Client: My target is a LytR/AlgR family response regulator transcription factor from Arcicella: MKNQKDSEREIVNVGVDKIEVSDIVMLQATINYTIIYMNNGKQYLSAKTIKSYETLCKKESFLRIHRSYIINSEYLTDYSFVNSYVILSNTMKASISRRCRNQFKMYYVQRKKRMATQK

My starting antibody Fv is: VH: QVQLVQSGAEVKETGESLNISCKVSGNSLTSYWISWVRQMPGNGLEWMGRIALDDSDTNYRPSFQGHVTISADKSTSTAYLQWRSLKASDTAMYYCARQPGGDIIPIDGPLSFDIWGQGTMVTVSS VL: EIVMTQSPLTLPVTPGAPASISCRSSQSIVEIGGYILVDWYLQKPGQSPQLLIYLVSKRYSGVPDRFSGSGSGTDFTLKISRVEAEDVGVYYCMQGYSGFDFGQGTRLEIK

In silico complex, binder last:
């Protein structure tokens, strides 16, 4: 129920650009910066740390799965249980931290159940 | 106009504590970093660490971690570099430099140290 | 930590002649979002460093167009098309991808 409201036209200011939260595929920390990957292939470089973007995780679709990764599960295309990573729609691989592995596995199982019953 | 004004030169003895400052004036940015850069006599530039003035997030070069403390007072727009116990090898010029911060770094703007303070000479004698 | 190695370390130049300074990184400076985070700084005698070039090739405000930067991967170059007396000082490259690491500096001199 709340996922639909969270995916609507919420805007994040990124410099002079306004970007829609629903268009974000994932965020990746580097040591100095945060890279924001968009569904159209565009990338933004932010001088803020990835921690400052954790407020996005109040929305159910956004998951902090690693100290270096926040993903948008709306763009999730694959999951390797054995090797503990996910693949996003932009073909990028994001590792799942040891701390997050069990929580993510449970999330993924429930997500698959929801998608199967919604057909 | 933006200026970074550093505290004056210091002459100290080994074992003494020290706190030097870098005050930002004229700044319209709500998010920015202040870095500290060391220049030992006759040598080049060495980045020591930085602090974000909006949330006090800090990054240190590993070799300076635990040797110095970087802090800030957001209400006065002032960053600090602090030693608990100075060594003779701390004799150097210390610069502060501003790095623009925020959610996006503009394509046509610098991501880099665009404004520098005048430097603070620290001389540590035994 | 990325080691930035400059050459030459001292560069005597006849006024009006071109100059070229090389900077090599110990590992590739990866392009992120269309950006390569390599800068050039000038420290004139008795002065603080000043930004000249950012993002490999972009001139900072007020920097004359005789200064240009280029490069990718591990190899970066600063060029001055016609050296003037006011260009005397020490030039530093810097990578801003992972931490911030300066080269050792290149001292430009008028001969």
């Amino acid at each position: 129920m709340k996922n639909q409201k969270d995916s609507e036209r919420e805007i994040v200011n990124v410099g002079v650009d306004k970007i829609e939260v629903s268009d974000i595929v994932m965020l990746q920390a580097t040591i100095n910066y945060t890279i924001i990957y968009m569904n159209n292939g565009k990338q933004y470089l932010s001088a803020k740390t990835i921690k400052s973007y954790e407020t996005l995780c109040k929305k159910e679709s956004f998951l902090r799965i690693h100290r270096s990764y926040i993903i948008n599960s709306e763009y999730l295309t694959d999951y390797s249980f054995v090797n503990s990573y996910v693949i996003l729609s932009n073909t990028m691989k994001a590792s799942i931290s040891r701390r997050c592995r069990n929580q993510f596995k449970m999330y993924y199982v429930q997500r698959k159940k929801r998608m199967a019953t919604q057909k | 106009q933006v200026q970074l004004v550093q505290s004056g030169a210091e002459v100290k003895e080994t074992g003494e504590s020290l706190n030097i400052s870098c005050k930002v004036s004229g700044n319209s940015l709500t998010s920015y970093w202040i870095s500290w850069v060391r220049q030992m006599p006759g040598n080049g530039l060495e980045w020591m660490g930085r602090i974000a003035l909006d949330d006090s997030d800090t990054n240190y070069r590993p070799s300076f971690q635990g040797h110095v403390t970087i802090s800030a007072d957001k209400s006065t727009s002032t960053a600090y570099l602090q030693w608990r116990s100075l060594k003779a090898s701390d004799t150097a010029m210390y610069y502060c430099a501003r790095q623009p911060g925020g959610d996006i770094i503009p394509i046509d703007g610098p991501l880099s140290f665009d404004i520098w303070g005048q430097g603070t000479m620290v001389t540590v004698s035994s | 930590e990325i080691v930035m190695t400059q050459s030459p370390l001292t560069l005597p130049v006849t006024p009006g002649a071109p100059a070229s300074i090389s900077c090599r990184s110990s590992q590739s400076i990866v392009e992120i979002g269309g950006y390569i985070l390599v800068d050039w700084y000038l420290q004139k005698p008795g002065q603080s460093p000043q930004l000249l070039i950012y993002l490999v090739s972009k001139r900072y405000s007020g920097v004359p167009d005789r200064f240009s930067g280029s490069g990718s991967g591990t190899d970066f170059t600063l060029k001055i098309s016609r050296v003037e007396a006011e260009d005397v000082g020490v030039y530093y490259c810097m990578q801003g991808y992972s931490g911030f690491d300066f080269g050792q500096g290149t001292r430009l001199e008028i001969k």

How does it sit?

Consultant: The structures and binding outcomes are all computed from modelled interfaces, not measured. Numbering is sequential along each chain.

The light chain covers target Asn32, Tyr33, Ile35 and Leu45, with backbone hydrogen bonds to Asn32 and Gln43. Heavy-chain Trp33 rests on target Thr49 and bonds to the Ala47 backbone, while heavy-chain Arg50 and Gln99 hydrogen-bond to target Asn32 and Tyr33, respectively.

Client: How would it fare with heavy-chain I104A+P110F and light-chain F100W?

Consultant: Likely better than the start, making this the current lead. Heavy-chain Ala104 grazes less of the target than isoleucine, Phe110 just reaches target Leu45, and light-chain Trp100 keeps phenylalanine's contact with target Asn32. Heavy-chain Gln99 loses its bond, but heavy-chain Leu111 settles against target Tyr33 and Leu45. Better hydrophobic burial may explain the gain, though no mutation is isolated.

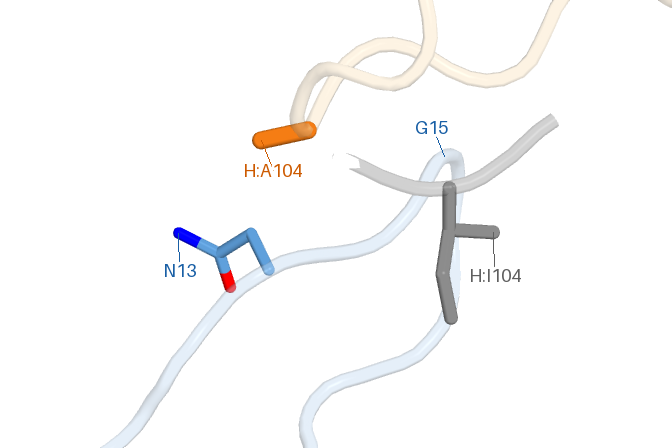
Heavy-chain I104A near target Asn13 and Gly15, with the old side chain gray, the new orange and the target blue. These views use one predicted model apiece and draw its polar contacts as dashes; some don't hold up in repeat predictions, and the text doesn't count them.

Client: Would heavy-chain D57E with light-chain V30G count as affinity-maturing?

Consultant: Yes, predicted affinity rises, and this becomes the current lead. Heavy-chain Glu57 gives up aspartate's hydrogen bond to target Thr49, and light-chain position 30 makes no lasting contact either way. The pose shifts, however, pairing the backbones of heavy-chain Gly101 and Ile105 with target Ala47 and Leu45. The benefit seems indirect.

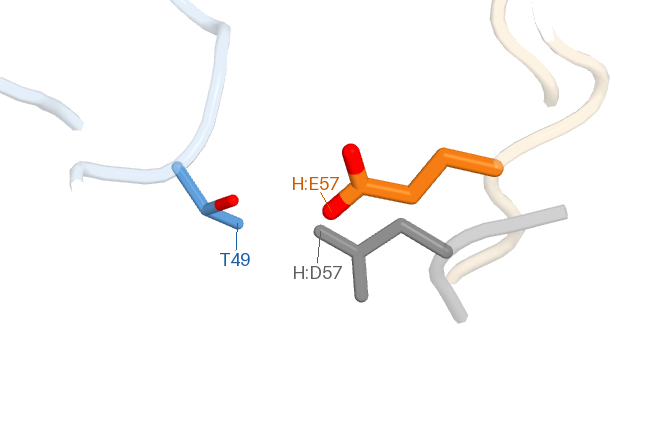
Heavy-chain D57E beside target Thr49.

Client: Does heavy-chain F110L with light-chain W100H weaken or strengthen binding?

Consultant: It greatly weakens predicted binding. In the current lead, heavy-chain Phe110 lies against target Tyr33 and Leu45, while light-chain Trp100 covers target Asn32 and hydrogen-bonds to Tyr33. The smaller replacements lose nearly all of that, suggesting this patch suits large rings.

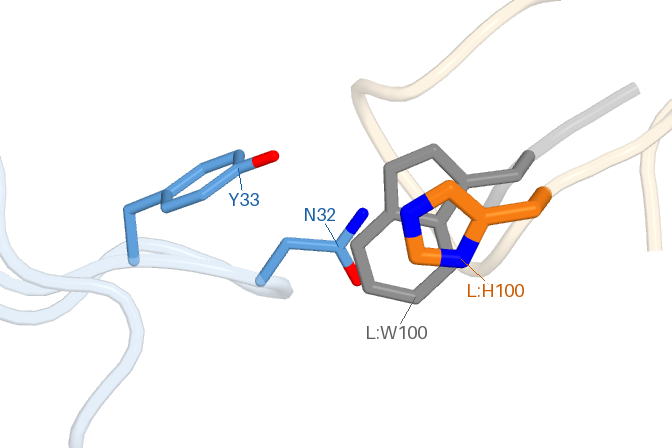
Light-chain W100H beside target Asn32 and Tyr33.

Client: Assume light-chain Y97V+G99H+W100H goes in. Is binding predicted to drop?

Consultant: Yes, sharply. All three original residues engage target Asn32, the first two through their backbones. Replacing glycine may crowd that turn, but the variant has no reliable pose to confirm it.

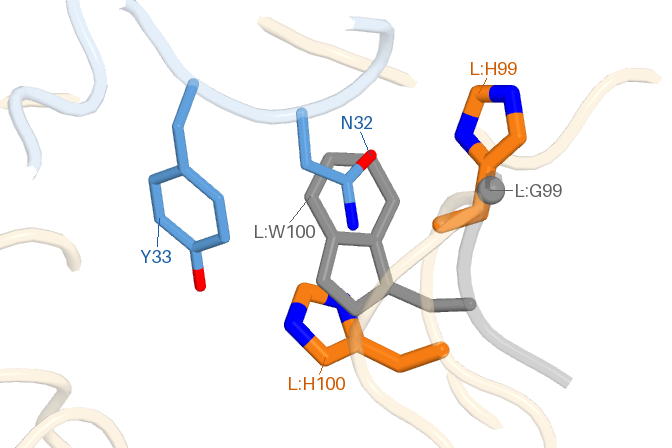
Light-chain G99H+W100H with target Asn32 and Tyr33.

Client: Is heavy-chain A52Y+G101W with light-chain G33Q likely to strengthen binding?

Consultant: No, it probably weakens it. Heavy-chain Tyr52 gains packing on target Lys48, and light-chain Gln33 a hydrogen bond to target Gln43. But heavy-chain positions 101 and 107 lose their backbone bonds to target Ala47 and Gln43. The added bulk apparently cannot repay that loss.

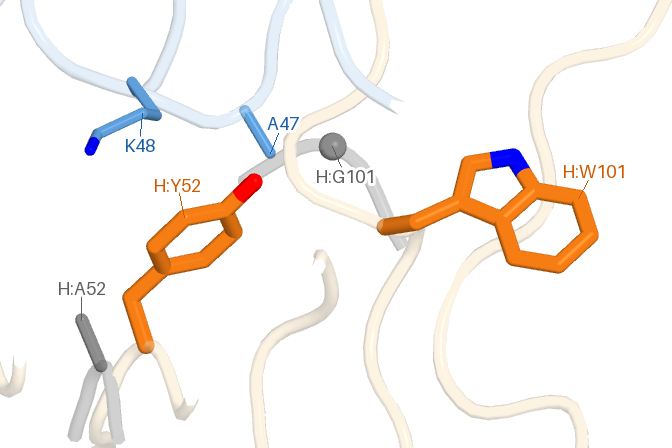
Heavy-chain A52Y+G101W near target Ala47 and Lys48.

Client: Should I expect a boost from heavy-chain D54W+I105W with light-chain W100L?

Consultant: No, expect a steep decline. This step removes heavy-chain Asp54's salt bridge to target Lys48 and the light-chain ring on target Asn32, and enlarges a residue paired with target Leu45. No dependable pose emerges, so the cause is uncertain.

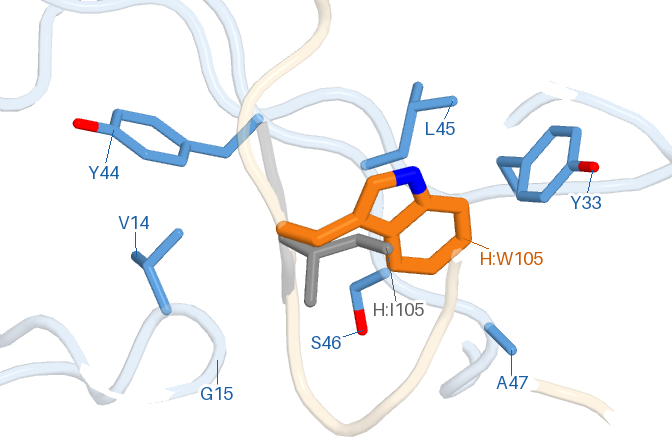
Heavy-chain I105W amid target Tyr44, Leu45 and Ser46.

Client: Were the binder to carry heavy-chain I105L+F110I, how would it compare?

Consultant: Likely worse than the current lead. Heavy-chain Leu105 keeps the backbone bond to target Leu45, but Ile110 loses phenylalanine's packing, and light-chain Trp100 stops bonding to target Tyr33. The missing ring is again a plausible cause.

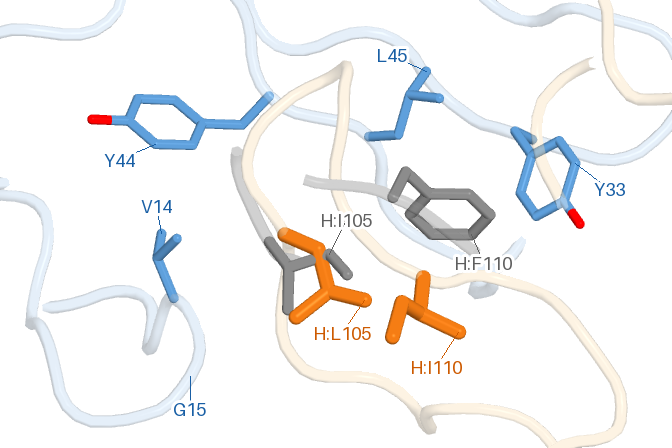
Heavy-chain I105L+F110I near target Tyr33, Tyr44 and Leu45.

Client: Would heavy-chain G102I+D103E with light-chain Y97G mature affinity?

Consultant: No, predicted affinity erodes badly. Heavy-chain Ile102 reaches target Val14, but the pose shifts: heavy-chain Glu103 takes over Ile105's backbone bond to target Leu45, and the loop loses contacts with target Gln43 and Tyr44. Light-chain Gly97 also drops the backbone bond to target Asn32, perhaps because glycine loosens its loop.

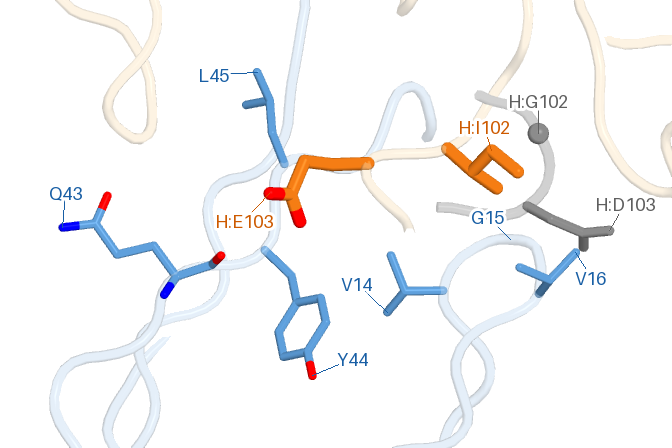
Heavy-chain G102I+D103E near target Val14 and Leu45.

Client: Does heavy-chain G102Q+D103S+I105M strengthen or weaken binding?

Consultant: It weakens modelled binding. Unlike glycine, heavy-chain Gln102 hydrogen-bonds to target Val14. The loop slides so that heavy-chain Ser103 and Met105 pair with target Leu45 and Gln43, while heavy-chain Pro106 and Ile107 lose contacts. That exchange does not clearly explain the decline.

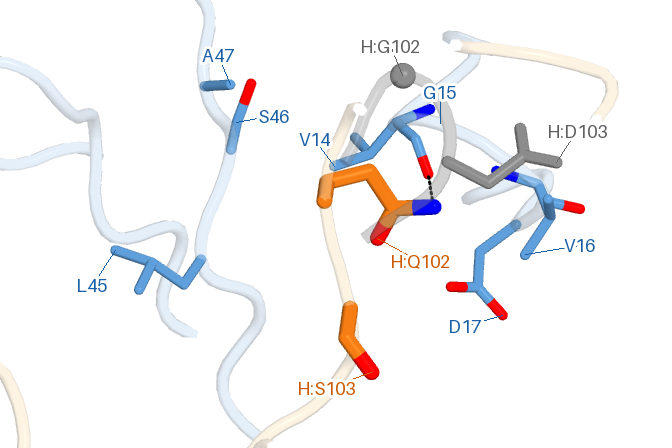
Heavy-chain G102Q+D103S near target Val14, Gly15 and Leu45.

Client: Suppose heavy-chain I105L comes with light-chain L37F+G96S. Is binding predicted to fall?

Consultant: No, it is predicted to rise, and this becomes the current lead. Heavy-chain Leu105 moves its backbone bond from target Leu45 to Gln43 and nestles against both. Light-chain Phe37 keeps leucine's contacts with target Tyr33 and Leu45, and light-chain Ser96 adds backbone and hydroxyl bonds to that tyrosine as light-chain Trp100 loses its own. Since I105L also appears in a losing step, the light-chain pair may matter more.

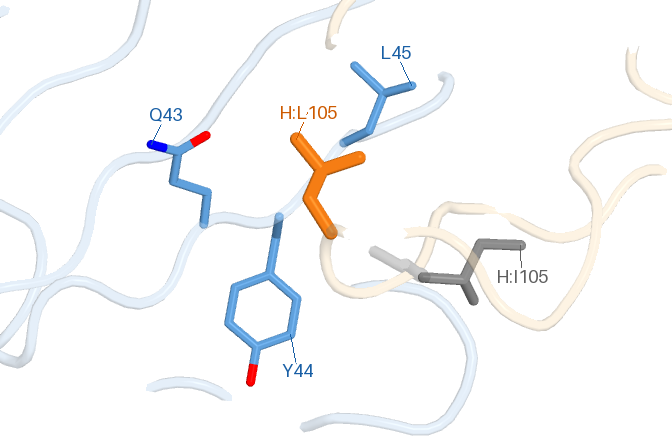
Heavy-chain I105L along target Gln43, Tyr44 and Leu45.

Client: Is heavy-chain D54V+D103W+L105N likely to tighten binding?

Consultant: No, it probably weakens it greatly. Heavy-chain Trp103 adds packing on target Val16, but valine cannot keep Asp54's salt bridge to target Lys48, and polar heavy-chain Asn105 loses leucine's hold on target Gln43 and Leu45. Either loss could dominate.

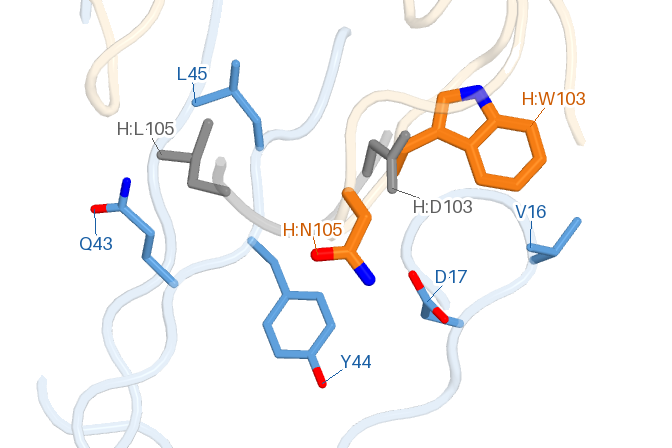
Heavy-chain D103W+L105N near target Val16, Gln43 and Leu45.

Client: Should I expect heavy-chain L29F+L105Y with light-chain F37E to boost binding?

Consultant: No, expect a large decline, with no trustworthy pose. Heavy-chain Leu29 only skims the target, whereas heavy-chain Leu105 and light-chain Phe37 both cover target Leu45. Putting glutamate's charge on that hydrophobic surface may be costly.

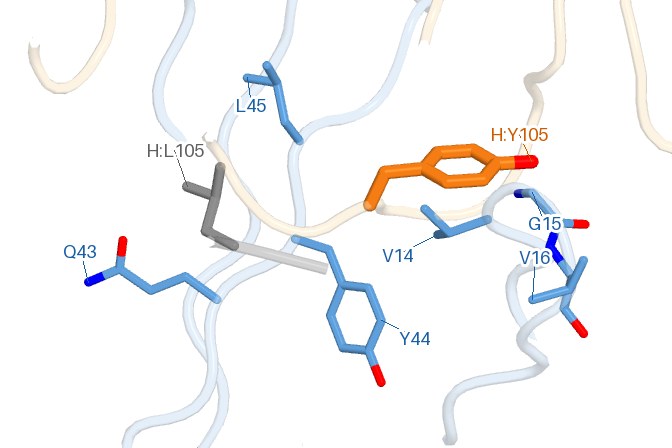
Heavy-chain L105Y overlaid on the earlier pose, near target Gln43, Tyr44 and Leu45.

Client: How would a binder carrying heavy-chain D55R+L105A+I107L fare?

Consultant: Likely far worse than the current lead. Arginine reverses a charge that pairs with target Lys48, alanine trims a side chain resting on target Gln43 and Leu45, and heavy-chain Ile107 has little contact to lose. Repulsion and lost packing are plausible, but no pose is convincing.

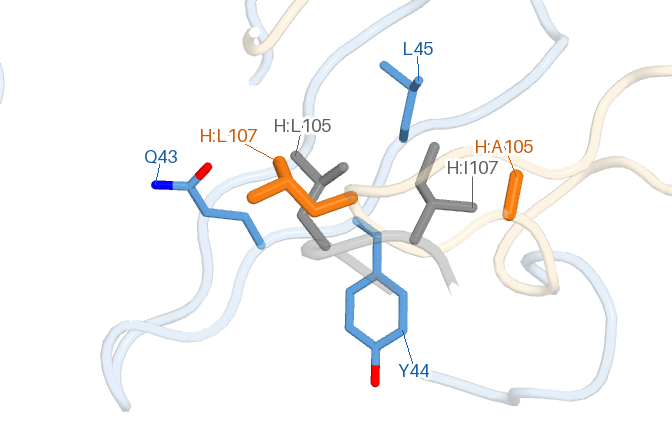
Heavy-chain L105A+I107L overlaid on the earlier pose, beside target Gln43, Tyr44 and Leu45.

Client: Would heavy-chain T30I+W33M with light-chain Y97F be affinity-maturing?

Consultant: Yes, by prediction, so it becomes the current lead. Heavy-chain Ile30 trades threonine's side-chain bond to target Gly15 for packing on Val16, keeping the backbone bond. Heavy-chain Met33 still covers target Ala47 and Lys48. Light-chain Phe97 stays on target Ile31 but loses its backbone bond to Asn32. The added hydrophobic contact may help, though the mutations are not separated.

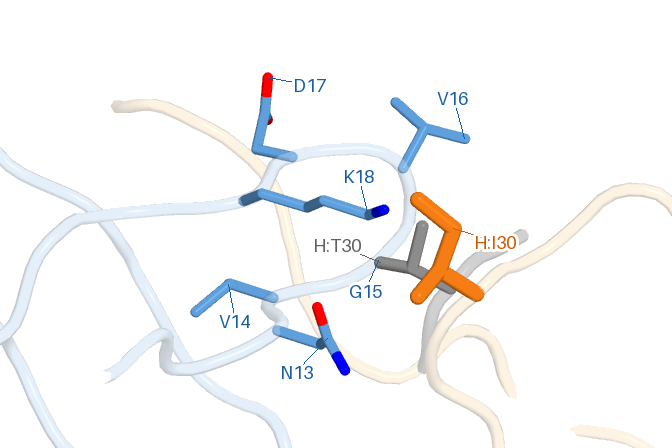
Heavy-chain T30I against target Asn13, Gly15, Val16 and Lys18.

Client: Does heavy-chain D55Y with light-chain F37W+F97Q weaken or strengthen binding?

Consultant: It weakens predicted binding severely. Heavy-chain Tyr55 swaps a salt bridge to target Lys48 for packing, although heavy-chain Asp103 picks one up. Light-chain Trp37 loses packing on target Tyr33, and light-chain Gln97 leaves target Ile31. Uncovering that patch probably contributes.

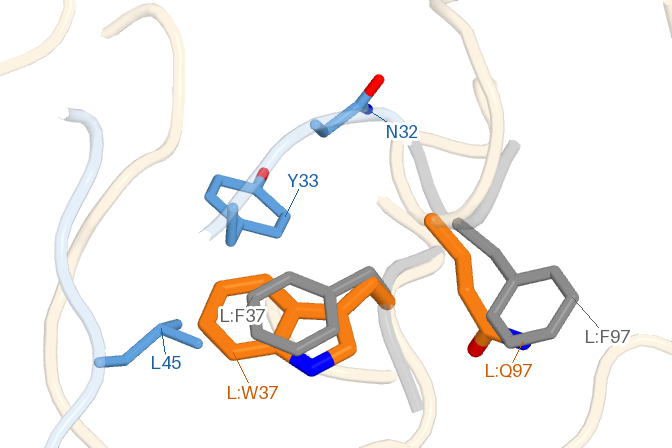
Light-chain F37W+F97Q near target Asn32, Tyr33 and Leu45.

Client: Which design comes out best?

Consultant: The one carrying heavy-chain T30I+W33M+D57E+I104A+I105L+P110F and light-chain V30G+L37F+G96S+Y97F+F100W, predicted to bind far better than the start: VH: QVQLVQSGAEVKETGESLNISCKVSGNSLISYMISWVRQMPGNGLEWMGRIALDDSETNYRPSFQGHVTISADKSTSTAYLQWRSLKASDTAMYYCARQPGGDALPIDGFLSFDIWGQGTMVTVSS VL: EIVMTQSPLTLPVTPGAPASISCRSSQSIGEIGGYIFVDWYLQKPGQSPQLLIYLVSKRYSGVPDRFSGSGSGTDFTLKISRVEAEDVGVYYCMQSFSGWDFGQGTRLEIK

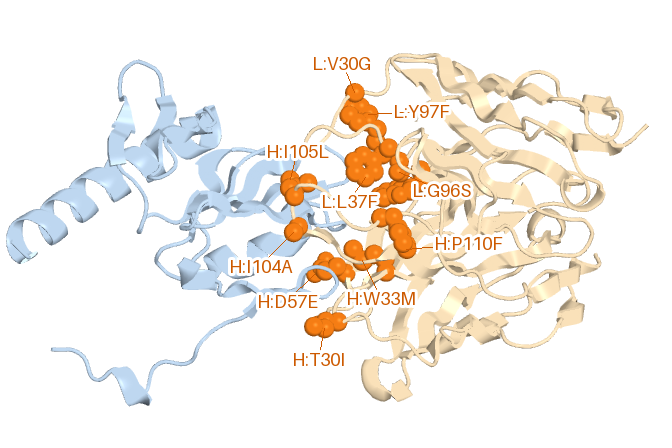
The final complex, with the target pale blue, the binder pale orange and the mutated side chains as orange spheres.

Client: What does this target want from a binder?

Consultant: Mutations come in groups here, so individual preferences are inferred. Around target Ile31, Asn32, Tyr33 and Leu45, the predictions favor aromatic light-chain Phe37, Phe97 and Trp100, with small Ser96 and Gly99 supplying hydrogen bonds.

They also favor backbone pairing from heavy-chain Gly101, Asp103 and Leu105 to target Ala47, Leu45 and Gln43, and acidic heavy-chain Asp54 and Asp55 beside target Lys48. Hydrophobic heavy-chain Ile30 and Met33 suit target Val16 and Ala47. Heavy-chain Phe110 looks worth keeping, although it is not a main contact in the final pose.

They disfavor removing those acids, shrinking light-chain Trp100, putting charge or extra bulk at light-chain position 37, enlarging heavy-chain Gly101 or Gly102, and making heavy-chain position 105 tiny, polar or aromatic.